Editing an antibody Fv against a Pandoraea type III secretion chaperone

The binder covered a mostly helical surface, with adjoining loops, on a CesD/SycD/LcrH family type III secretion system chaperone from Pandoraea. This surface mixed nonpolar and aromatic side chains with charged ones. All structures and outcomes were computed rather than measured, with each edit judged from the predicted interface.

Target: MIPSAAVDVARQQKGIEMRPEAPHSDPEDRAAFLHACARYDAGDHESAVTHLTALLRKRPLHLGALKLLGYALYEREAYALAASPLITAAMLDSEDPEPAYVAACCLIKTQDVELARSVLQAVAEISRRIPLHAEFGLRARQLLATL

Starting Fv: VH: QVQLQQSGADLVRPGASVKLSCTASGFRFFNNSIHWVKQRPEQGLEWIGRIKIREKTAKYAPKFQDKATLTADTSSNTAYLQLSSLTSEDTAVYYCGRLWIITSWGQGTTLTVSS VL: DIVMTQSQKLMSTSVGDRVSITCKASQIINSFLAWYQQKPGQSPKPLIYLTSFRFTGVPDRFTGSGSGTDFTLTINNVQSDDLADYFCLQLNSMPYTFGAGTKLELK

Co-folded model of the target and the binder:
Amino acid sequence: MIPSAAVDVARQQKGIEMRPEAPHSDPEDRAAFLHACARYDAGDHESAVTHLTALLRKRPLHLGALKLLGYALYEREAYALAASPLITAAMLDSEDPEPAYVAACCLIKTQDVELARSVLQAVAEISRRIPLHAEFGLRARQLLATL
Amino acid sequence: QVQLQQSGADLVRPGASVKLSCTASGFRFFNNSIHWVKQRPEQGLEWIGRIKIREKTAKYAPKFQDKATLTADTSSNTAYLQLSSLTSEDTAVYYCGRLWIITSWGQGTTLTVSS
Amino acid sequence: DIVMTQSQKLMSTSVGDRVSITCKASQIINSFLAWYQQKPGQSPKPLIYLTSFRFTGVPDRFTGSGSGTDFTLTINNVQSDDLADYFCLQLNSMPYTFGAGTKLELK
Repeated sequence: MIPSAAVDVARQQKGIEMRPEAPHSDPEDRAAFLHACARYDAGDHESAVTHLTALLRKRPLHLGALKLLGYALYEREAYALAASPLITAAMLDSEDPEPAYVAACCLIKTQDVELARSVLQAVAEISRRIPLHAEFGLRARQLLATL
Repeated sequence: QVQLQQSGADLVRPGASVKLSCTASGFRFFNNSIHWVKQRPEQGLEWIGRIKIREKTAKYAPKFQDKATLTADTSSNTAYLQLSSLTSEDTAVYYCGRLWIITSWGQGTTLTVSS
Repeated sequence: DIVMTQSQKLMSTSVGDRVSITCKASQIINSFLAWYQQKPGQSPKPLIYLTSFRFTGVPDRFTGSGSGTDFTLTINNVQSDDLADYFCLQLNSMPYTFGAGTKLELK
């Protein structure tokens, strides 16, 4: 029998997801998250914040909601409020540099330069480990240089 | 307001391959899923699959697993649909759509496979 | 695969009427149902998501209802601009699947 490693390599070359899906979320939670996504995509960031805040009270570690809440707050220029959910998301997903990068932008806006520097150094580290994110590494180093 | 711009109409021969593009703009963050949908007049709309642009990971409908390959270029926010071993059954309009609930659609790309 | 059935392929109506277009799923899809409008030569236009929420810019004469397996798009006070094909889409389980469509035309 051909080893499953050869099948896995072929699927990775085709870009097929190799991770098992997360355990099924409550359909109500999935619907709440998708509704918030629709509001965010329509530019209604205030509504997105409302729905995501409610979802996070029920599911405090919902990774997608933490990211999207942070982005919606950032778009509302609520930088002090955005930083916390973004940092939490970065701690939960060590392979996605975007929440940490946006958190650093928030911290710069609130003049927390020392913490912003630490977060940007972490973004650069993530991006060295994961070539798909090399552009975030470049952005992080460029922003560090201005501090 | 997100916009999806698709590549232009294409005429190809049977047995060839083609790569259709879909470029997303009008957002700053949350660079996520692009769906691909095939439309033929008598077969309606068929979901081909979706790709997450940053992760470059895809899921496919079983009937397209061996026909379609989804790829992405994160620096240009562009998703690609490659169709291989083309036949007349691949003659269709191909749409891309953004997000899990398909909030935005591209203008469509007409593909004609003709001997 | 979840089969989405739109039992009427064609519906004739008059301006000002109320029409209901139905969509039935072969299994429970919870609230994960969307409606799209398509005119000849155009891409689909989003109308309704999660059974009953209107996409931005959709007039409130379009309403969605239903649950489980039975879903309805209702168009109140039909306008000539509403003459189009209407498709449902289930987003509960991959592969995502469309209904075959219902064409709305003038009498």

Numbering is sequential along each chain and follows no antibody scheme. Binder residues are marked heavy or light, and all others belong to the target. The parent sequence means the best design at the start of a round.

Round 1. Heavy A58R was paired with light L91D. Heavy A58, in CDR-H2, had formed backbone hydrogen bonds with G15 and E17, while light L91, in CDR-L3, had a backbone hydrogen bond to R30. Predicted affinity fell sharply. Light D91 added a salt bridge to R30, but heavy R58 found no lasting partner, and the binder shifted, taking heavy F29 off Y71 and Y74. The new charge pair apparently could not offset these losses.

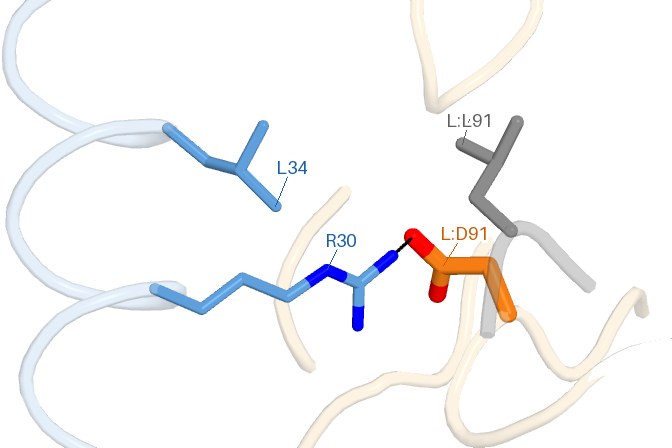
Light L91D beside target R30 and L34, with the old side chain gray, the new one orange and target residues blue. Here and below, any dashes link polar atoms that lie close in one sampled model; the text counts only contacts that most of the models share.

Round 2. The edits were light Y49W and light L50V. The framework tyrosine had hydrogen-bonded to H35 and R39 and rested against H35 and A38, and the CDR-L2 leucine had covered A31, L34 and H35. The variant ranked far lower. It could not be placed reliably on the target, so its contacts offered no explanation.

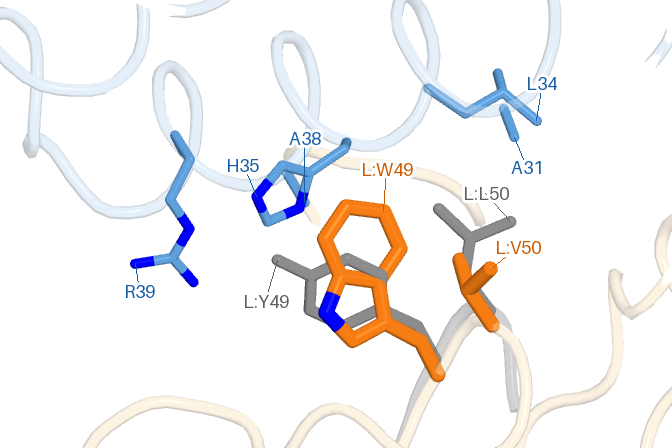
Light Y49W and L50V laid onto the parent's pose, with target A31, L34, H35, A38 and R39.

Round 3. Heavy F29I came with heavy A58N. The phenylalanine, in CDR-H1, had lain against Y71, Y74, E75 and V102, and the alanine had paired with the backbone of G15 and E17. This design came out far behind in the prediction. Neither new residue kept a stable contact, the binder moved, and heavy R28 lost its salt bridge to E75. A short, branched isoleucine may have fitted the tyrosine patch less well than a flat ring.

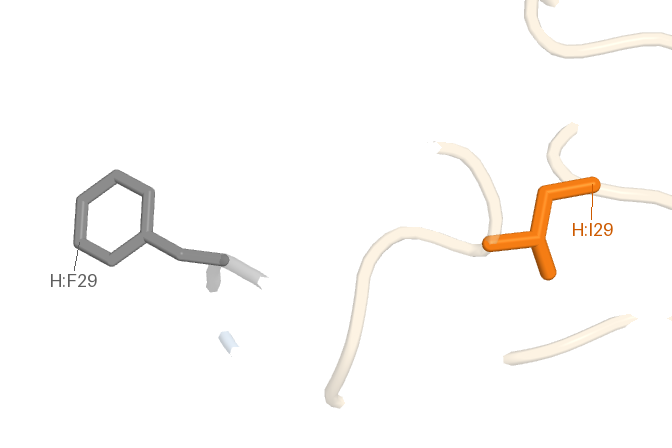
Heavy F29I with the old binder laid onto the new pose, and no target residue near enough to draw.

Round 4. Heavy R98H and light R54K replaced a CDR-H3 arginine that formed a salt bridge with D41 and a CDR-L2 arginine that grazed R39. The pair was predicted to be damaging. In a shifted pose, heavy H98 only brushed D41 and light K54 had no regular partner. Histidine is shorter and mostly neutral, so losing the salt bridge was a plausible cause.

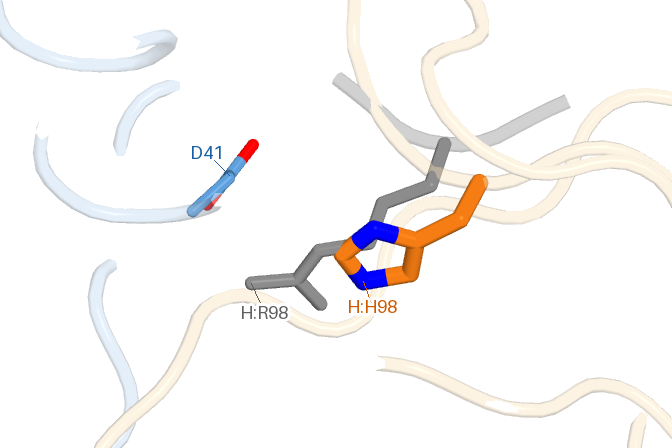
Heavy R98H beside target D41.

Round 5. Heavy K52H was combined with light F32L. The CDR-H2 lysine had formed a salt bridge with E17, and the CDR-L1 phenylalanine had spanned P27, R30, A31 and L34. There was a large fall in predicted affinity. Heavy H52 settled against R19, with new salt bridges nearby, but light L32 hardly reached R30 and L34. Losing the ring's broad cover of this helix probably contributed.

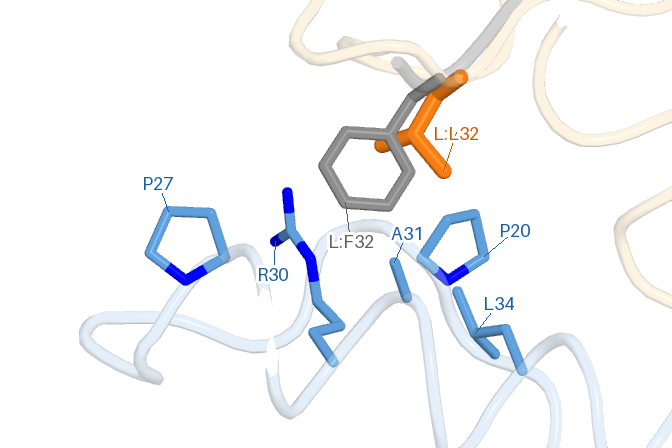
Light F32L with target P20, P27, R30, A31 and L34.

Round 6. Light F32Q and light Y49Q put glutamine in place of two rings, the first lying on P27, R30, A31 and L34, the second meeting H35, A38 and R39. The result ranked far below the parent sequence. No dependable pose emerged, so the idea that flexible polar chains could not replace aromatic packing remained a guess.

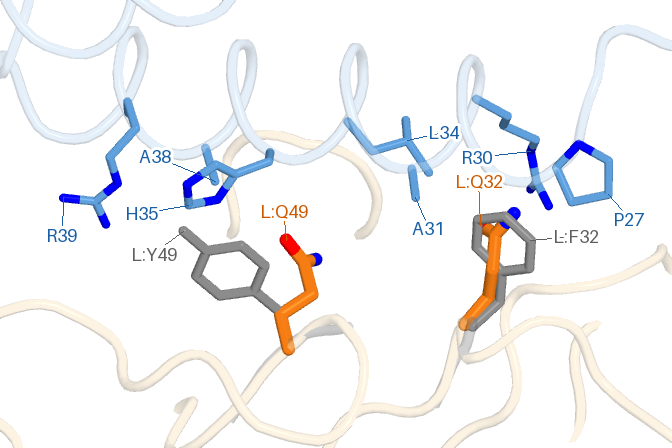
Light Y49Q and F32Q laid onto the parent's pose, with target P27, R30, A31, L34, H35, A38 and R39.

Round 7. Heavy L99H and light N30I changed a CDR-H3 leucine that leaned on D41 and a CDR-L1 asparagine that touched P27. Together they were predicted to be severely damaging. The binder's placement was too uncertain to show why.

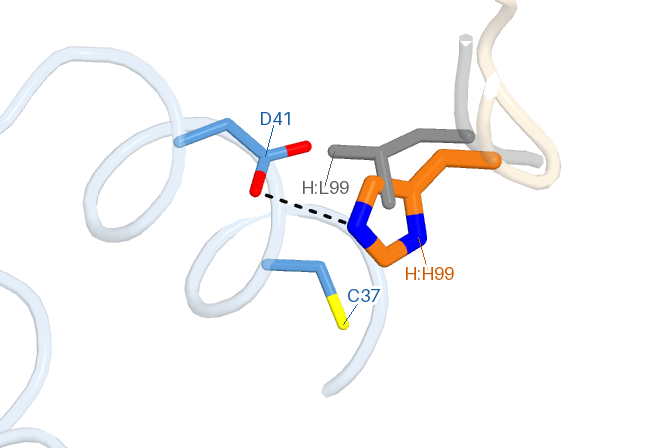
Heavy L99H with target C37 and D41.

Round 8. Heavy K52D reversed the charge of the lysine paired with E17, and light N30Y enlarged the residue touching P27. The variant came out ahead in the prediction, and both edits entered the parent sequence. Heavy D52 had no persistent target contact, while light Y30 stayed on P27. Elsewhere, heavy R50 gained a salt bridge to E21 and heavy W100 reached P20. Aromatic rings sit well on proline, which may have helped, as may the new loop contacts.

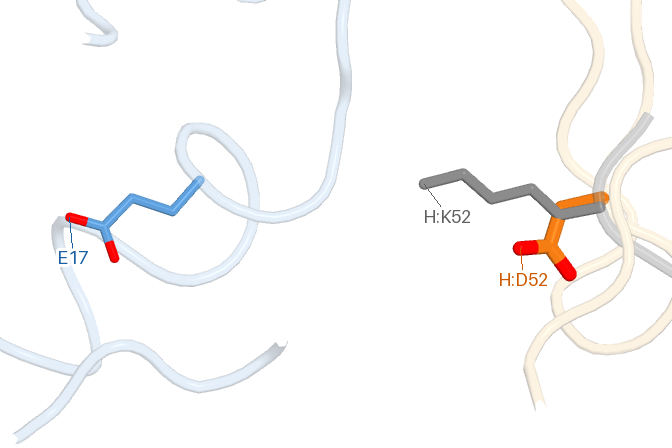
Heavy K52D beside target E17.

Round 9. Heavy F29L accompanied heavy T103Y. The phenylalanine had contacted Y71, Y74 and V102, and the CDR-H3 threonine had touched and hydrogen-bonded to D41. Predicted affinity fell. Heavy L29 kept the tyrosines but lost V102, and heavy Y103 gave up D41 for a glancing contact with A42. Either loss could have accounted for the decline.

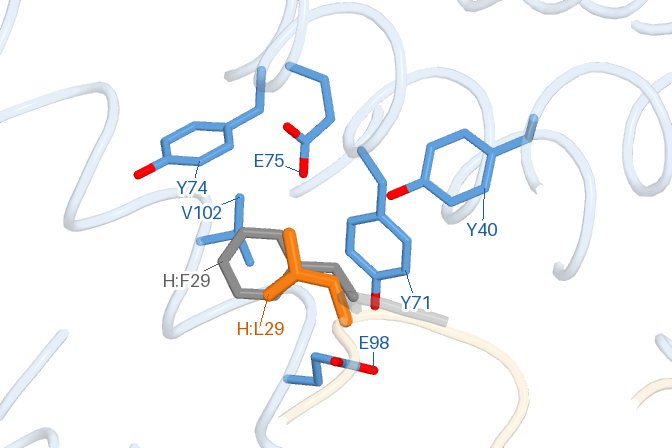
Heavy F29L with target Y40, Y71, Y74, E75, E98 and V102.

Round 10. Heavy F29Y and heavy W100Y exchanged one aromatic for another at each site. The phenylalanine had met Y71, Y74 and V102, and the CDR-H3 tryptophan had met P20, F33, L34 and C37. This design ranked higher and became the parent sequence. Both tyrosines kept those contacts, heavy Y29 also reached E98, and heavy F30 gained a backbone hydrogen bond to E98. Tyrosine probably preserved the ring packing while offering a polar edge, though neither edit was tested alone.

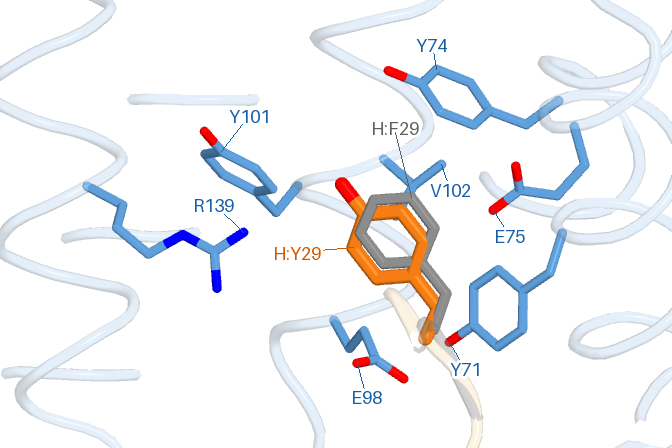
Heavy F29Y with target Y71, Y74, E75, E98, Y101, V102 and R139.

Round 11. Heavy R28Q and heavy K56Y altered the CDR-H1 arginine paired with E75 and a CDR-H2 lysine resting on L132. They were predicted to be tolerated, with about the same rank, and were not carried forward. Heavy Q28 touched Y40 and hydrogen-bonded to D41, perhaps making up for the salt bridge, while heavy Y56 remained on L132.

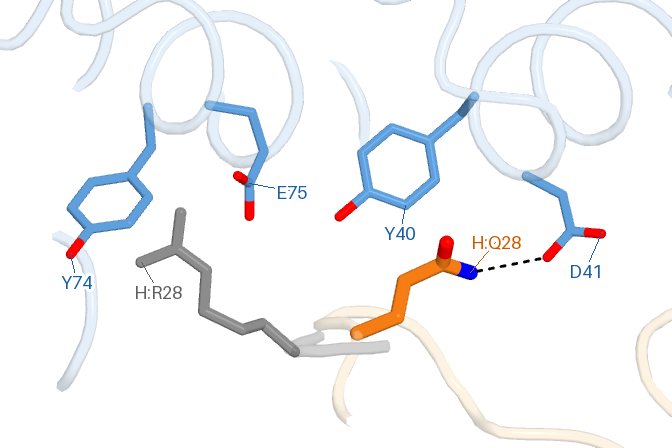
Heavy R28Q with target Y40, D41, Y74 and E75.

Round 12. Heavy Y29M, light Y30I and light F53Y were made together. The old residues had touched, respectively, the patch of Y71, Y74, E98 and V102, then P27, then H35. Predicted affinity dropped steeply. Both light positions kept their partners, but heavy M29 merely skimmed E98, and heavy F30 lost its backbone bond there. This pointed to the missing ring at heavy 29, without clearing the light edits.

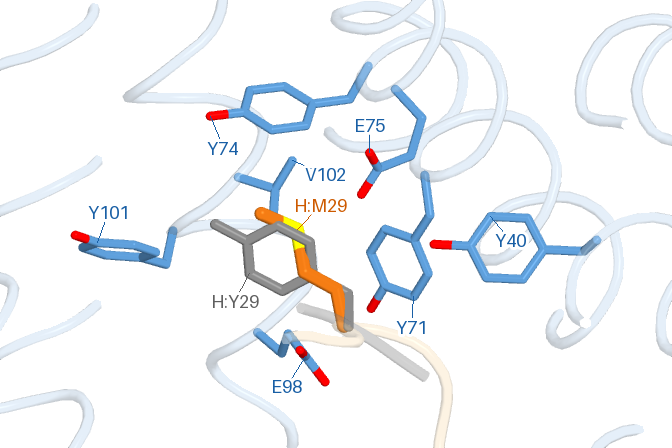
Heavy Y29M with target Y40, Y71, Y74, E75, E98, Y101 and V102.

Round 13. Light L50S and light L91Q put polar residues in place of the leucine on A31, L34 and H35 and the leucine with a backbone bond to R30. The variant came out behind in the prediction. Light Q91 retained that bond, but light S50 lost its hold on the helix, and heavy I101 left A38. Serine was probably too small and polar for this largely nonpolar patch.

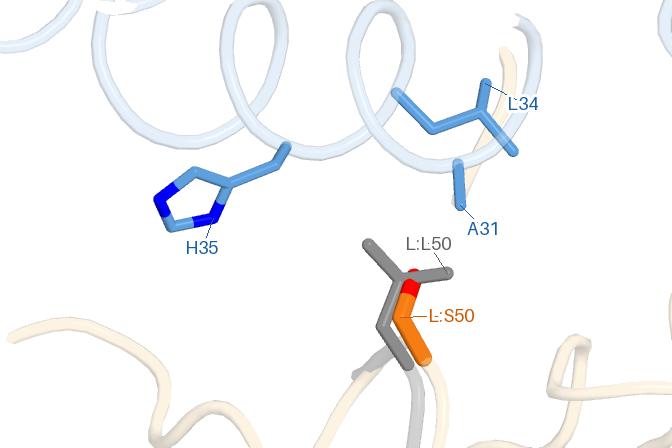
Light L50S with target A31, L34 and H35.

Round 14. Heavy R54K and heavy E55S changed neighbours in CDR-H2. The arginine had formed salt bridges with D96 and E98 and lain against E98 and F136, while the glutamate had paired with R19 and sat near the like-charged D93. Predicted affinity was essentially unchanged, and the parent sequence stood. Heavy K54 kept both salt bridges without the packing, and heavy S55 had no settled contact. Relief of repulsion from D93 may have balanced the losses.

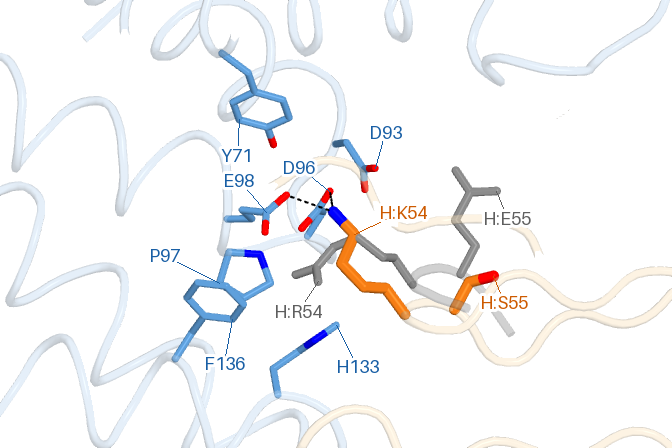
Heavy R54K and E55S with target Y71, D93, D96, P97, E98, H133 and F136.

Round 15. The edits were heavy F30G, heavy N31P and heavy K56Q. In CDR-H1, the phenylalanine had nestled against C37, Y40, L68 and Y71 with a backbone bond to E98, and the asparagine had no consistent partner. The lysine had touched L132. The combination was predicted to be advantageous and was kept. Heavy G30 retained only the backbone bond, heavy P31 lightly touched C37 and L68, and heavy Q56 stayed on L132. Heavy E55 no longer sat near D93, but heavy R54 approached the like-charged K67. These contacts did not explain the gain, though glycine and proline may have favored a suitable loop shape.

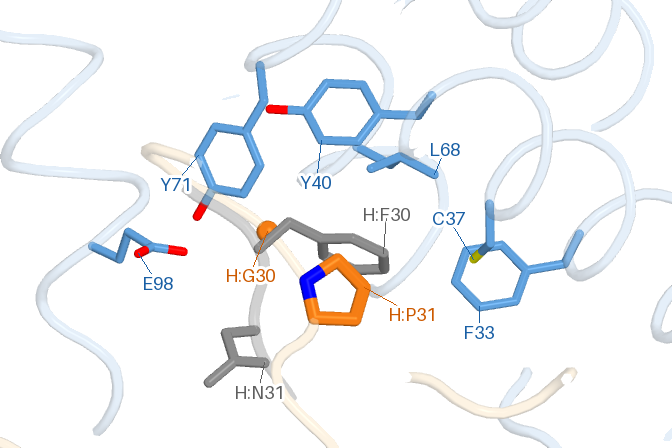
Heavy F30G and N31P with target F33, C37, Y40, L68, Y71 and E98.

The best design overall carried heavy F29Y, F30G, N31P, K52D, K56Q and W100Y, plus light N30Y. It ranked far higher than the start, and its interface was predicted with confidence.

Final Fv: VH: QVQLQQSGADLVRPGASVKLSCTASGFRYGPNSIHWVKQRPEQGLEWIGRIDIREQTAKYAPKFQDKATLTADTSSNTAYLQLSSLTSEDTAVYYCGRLYIITSWGQGTTLTVSS VL: DIVMTQSQKLMSTSVGDRVSITCKASQIIYSFLAWYQQKPGQSPKPLIYLTSFRFTGVPDRFTGSGSGTDFTLTINNVQSDDLADYFCLQLNSMPYTFGAGTKLELK

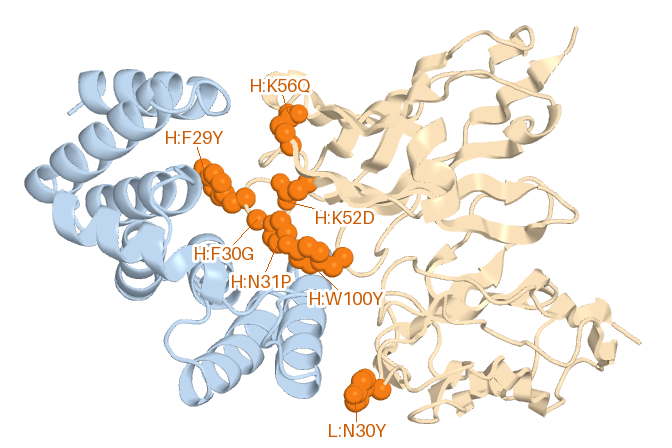
The final complex, with the target pale blue, the binder pale orange and side chains that differ from the start as orange spheres.

The predictions favored aromatic rings at heavy 29 against Y71, Y74 and V102, at heavy 100 against P20, F33, L34 and C37, and at light 30 and 32 around P27. Along the helix bearing L34 and H35, they favored keeping light Y49 and the nonpolar light L50. The acidic sites were best served by heavy R98 and T103 at D41, a positive side chain at heavy 54 for D96 and E98, and heavy R50 at E21. Heavy 28 and 56 were more permissive, and heavy 30 needed no ring when glycine came with a neighbouring proline.

Because edits always came in groups, these preferences remained inferences. Within that limit, the predictions favored avoiding non-aromatic residues at heavy 29 and light 32, smaller side chains at light 50, and replacements that gave up the polar bonds to D41.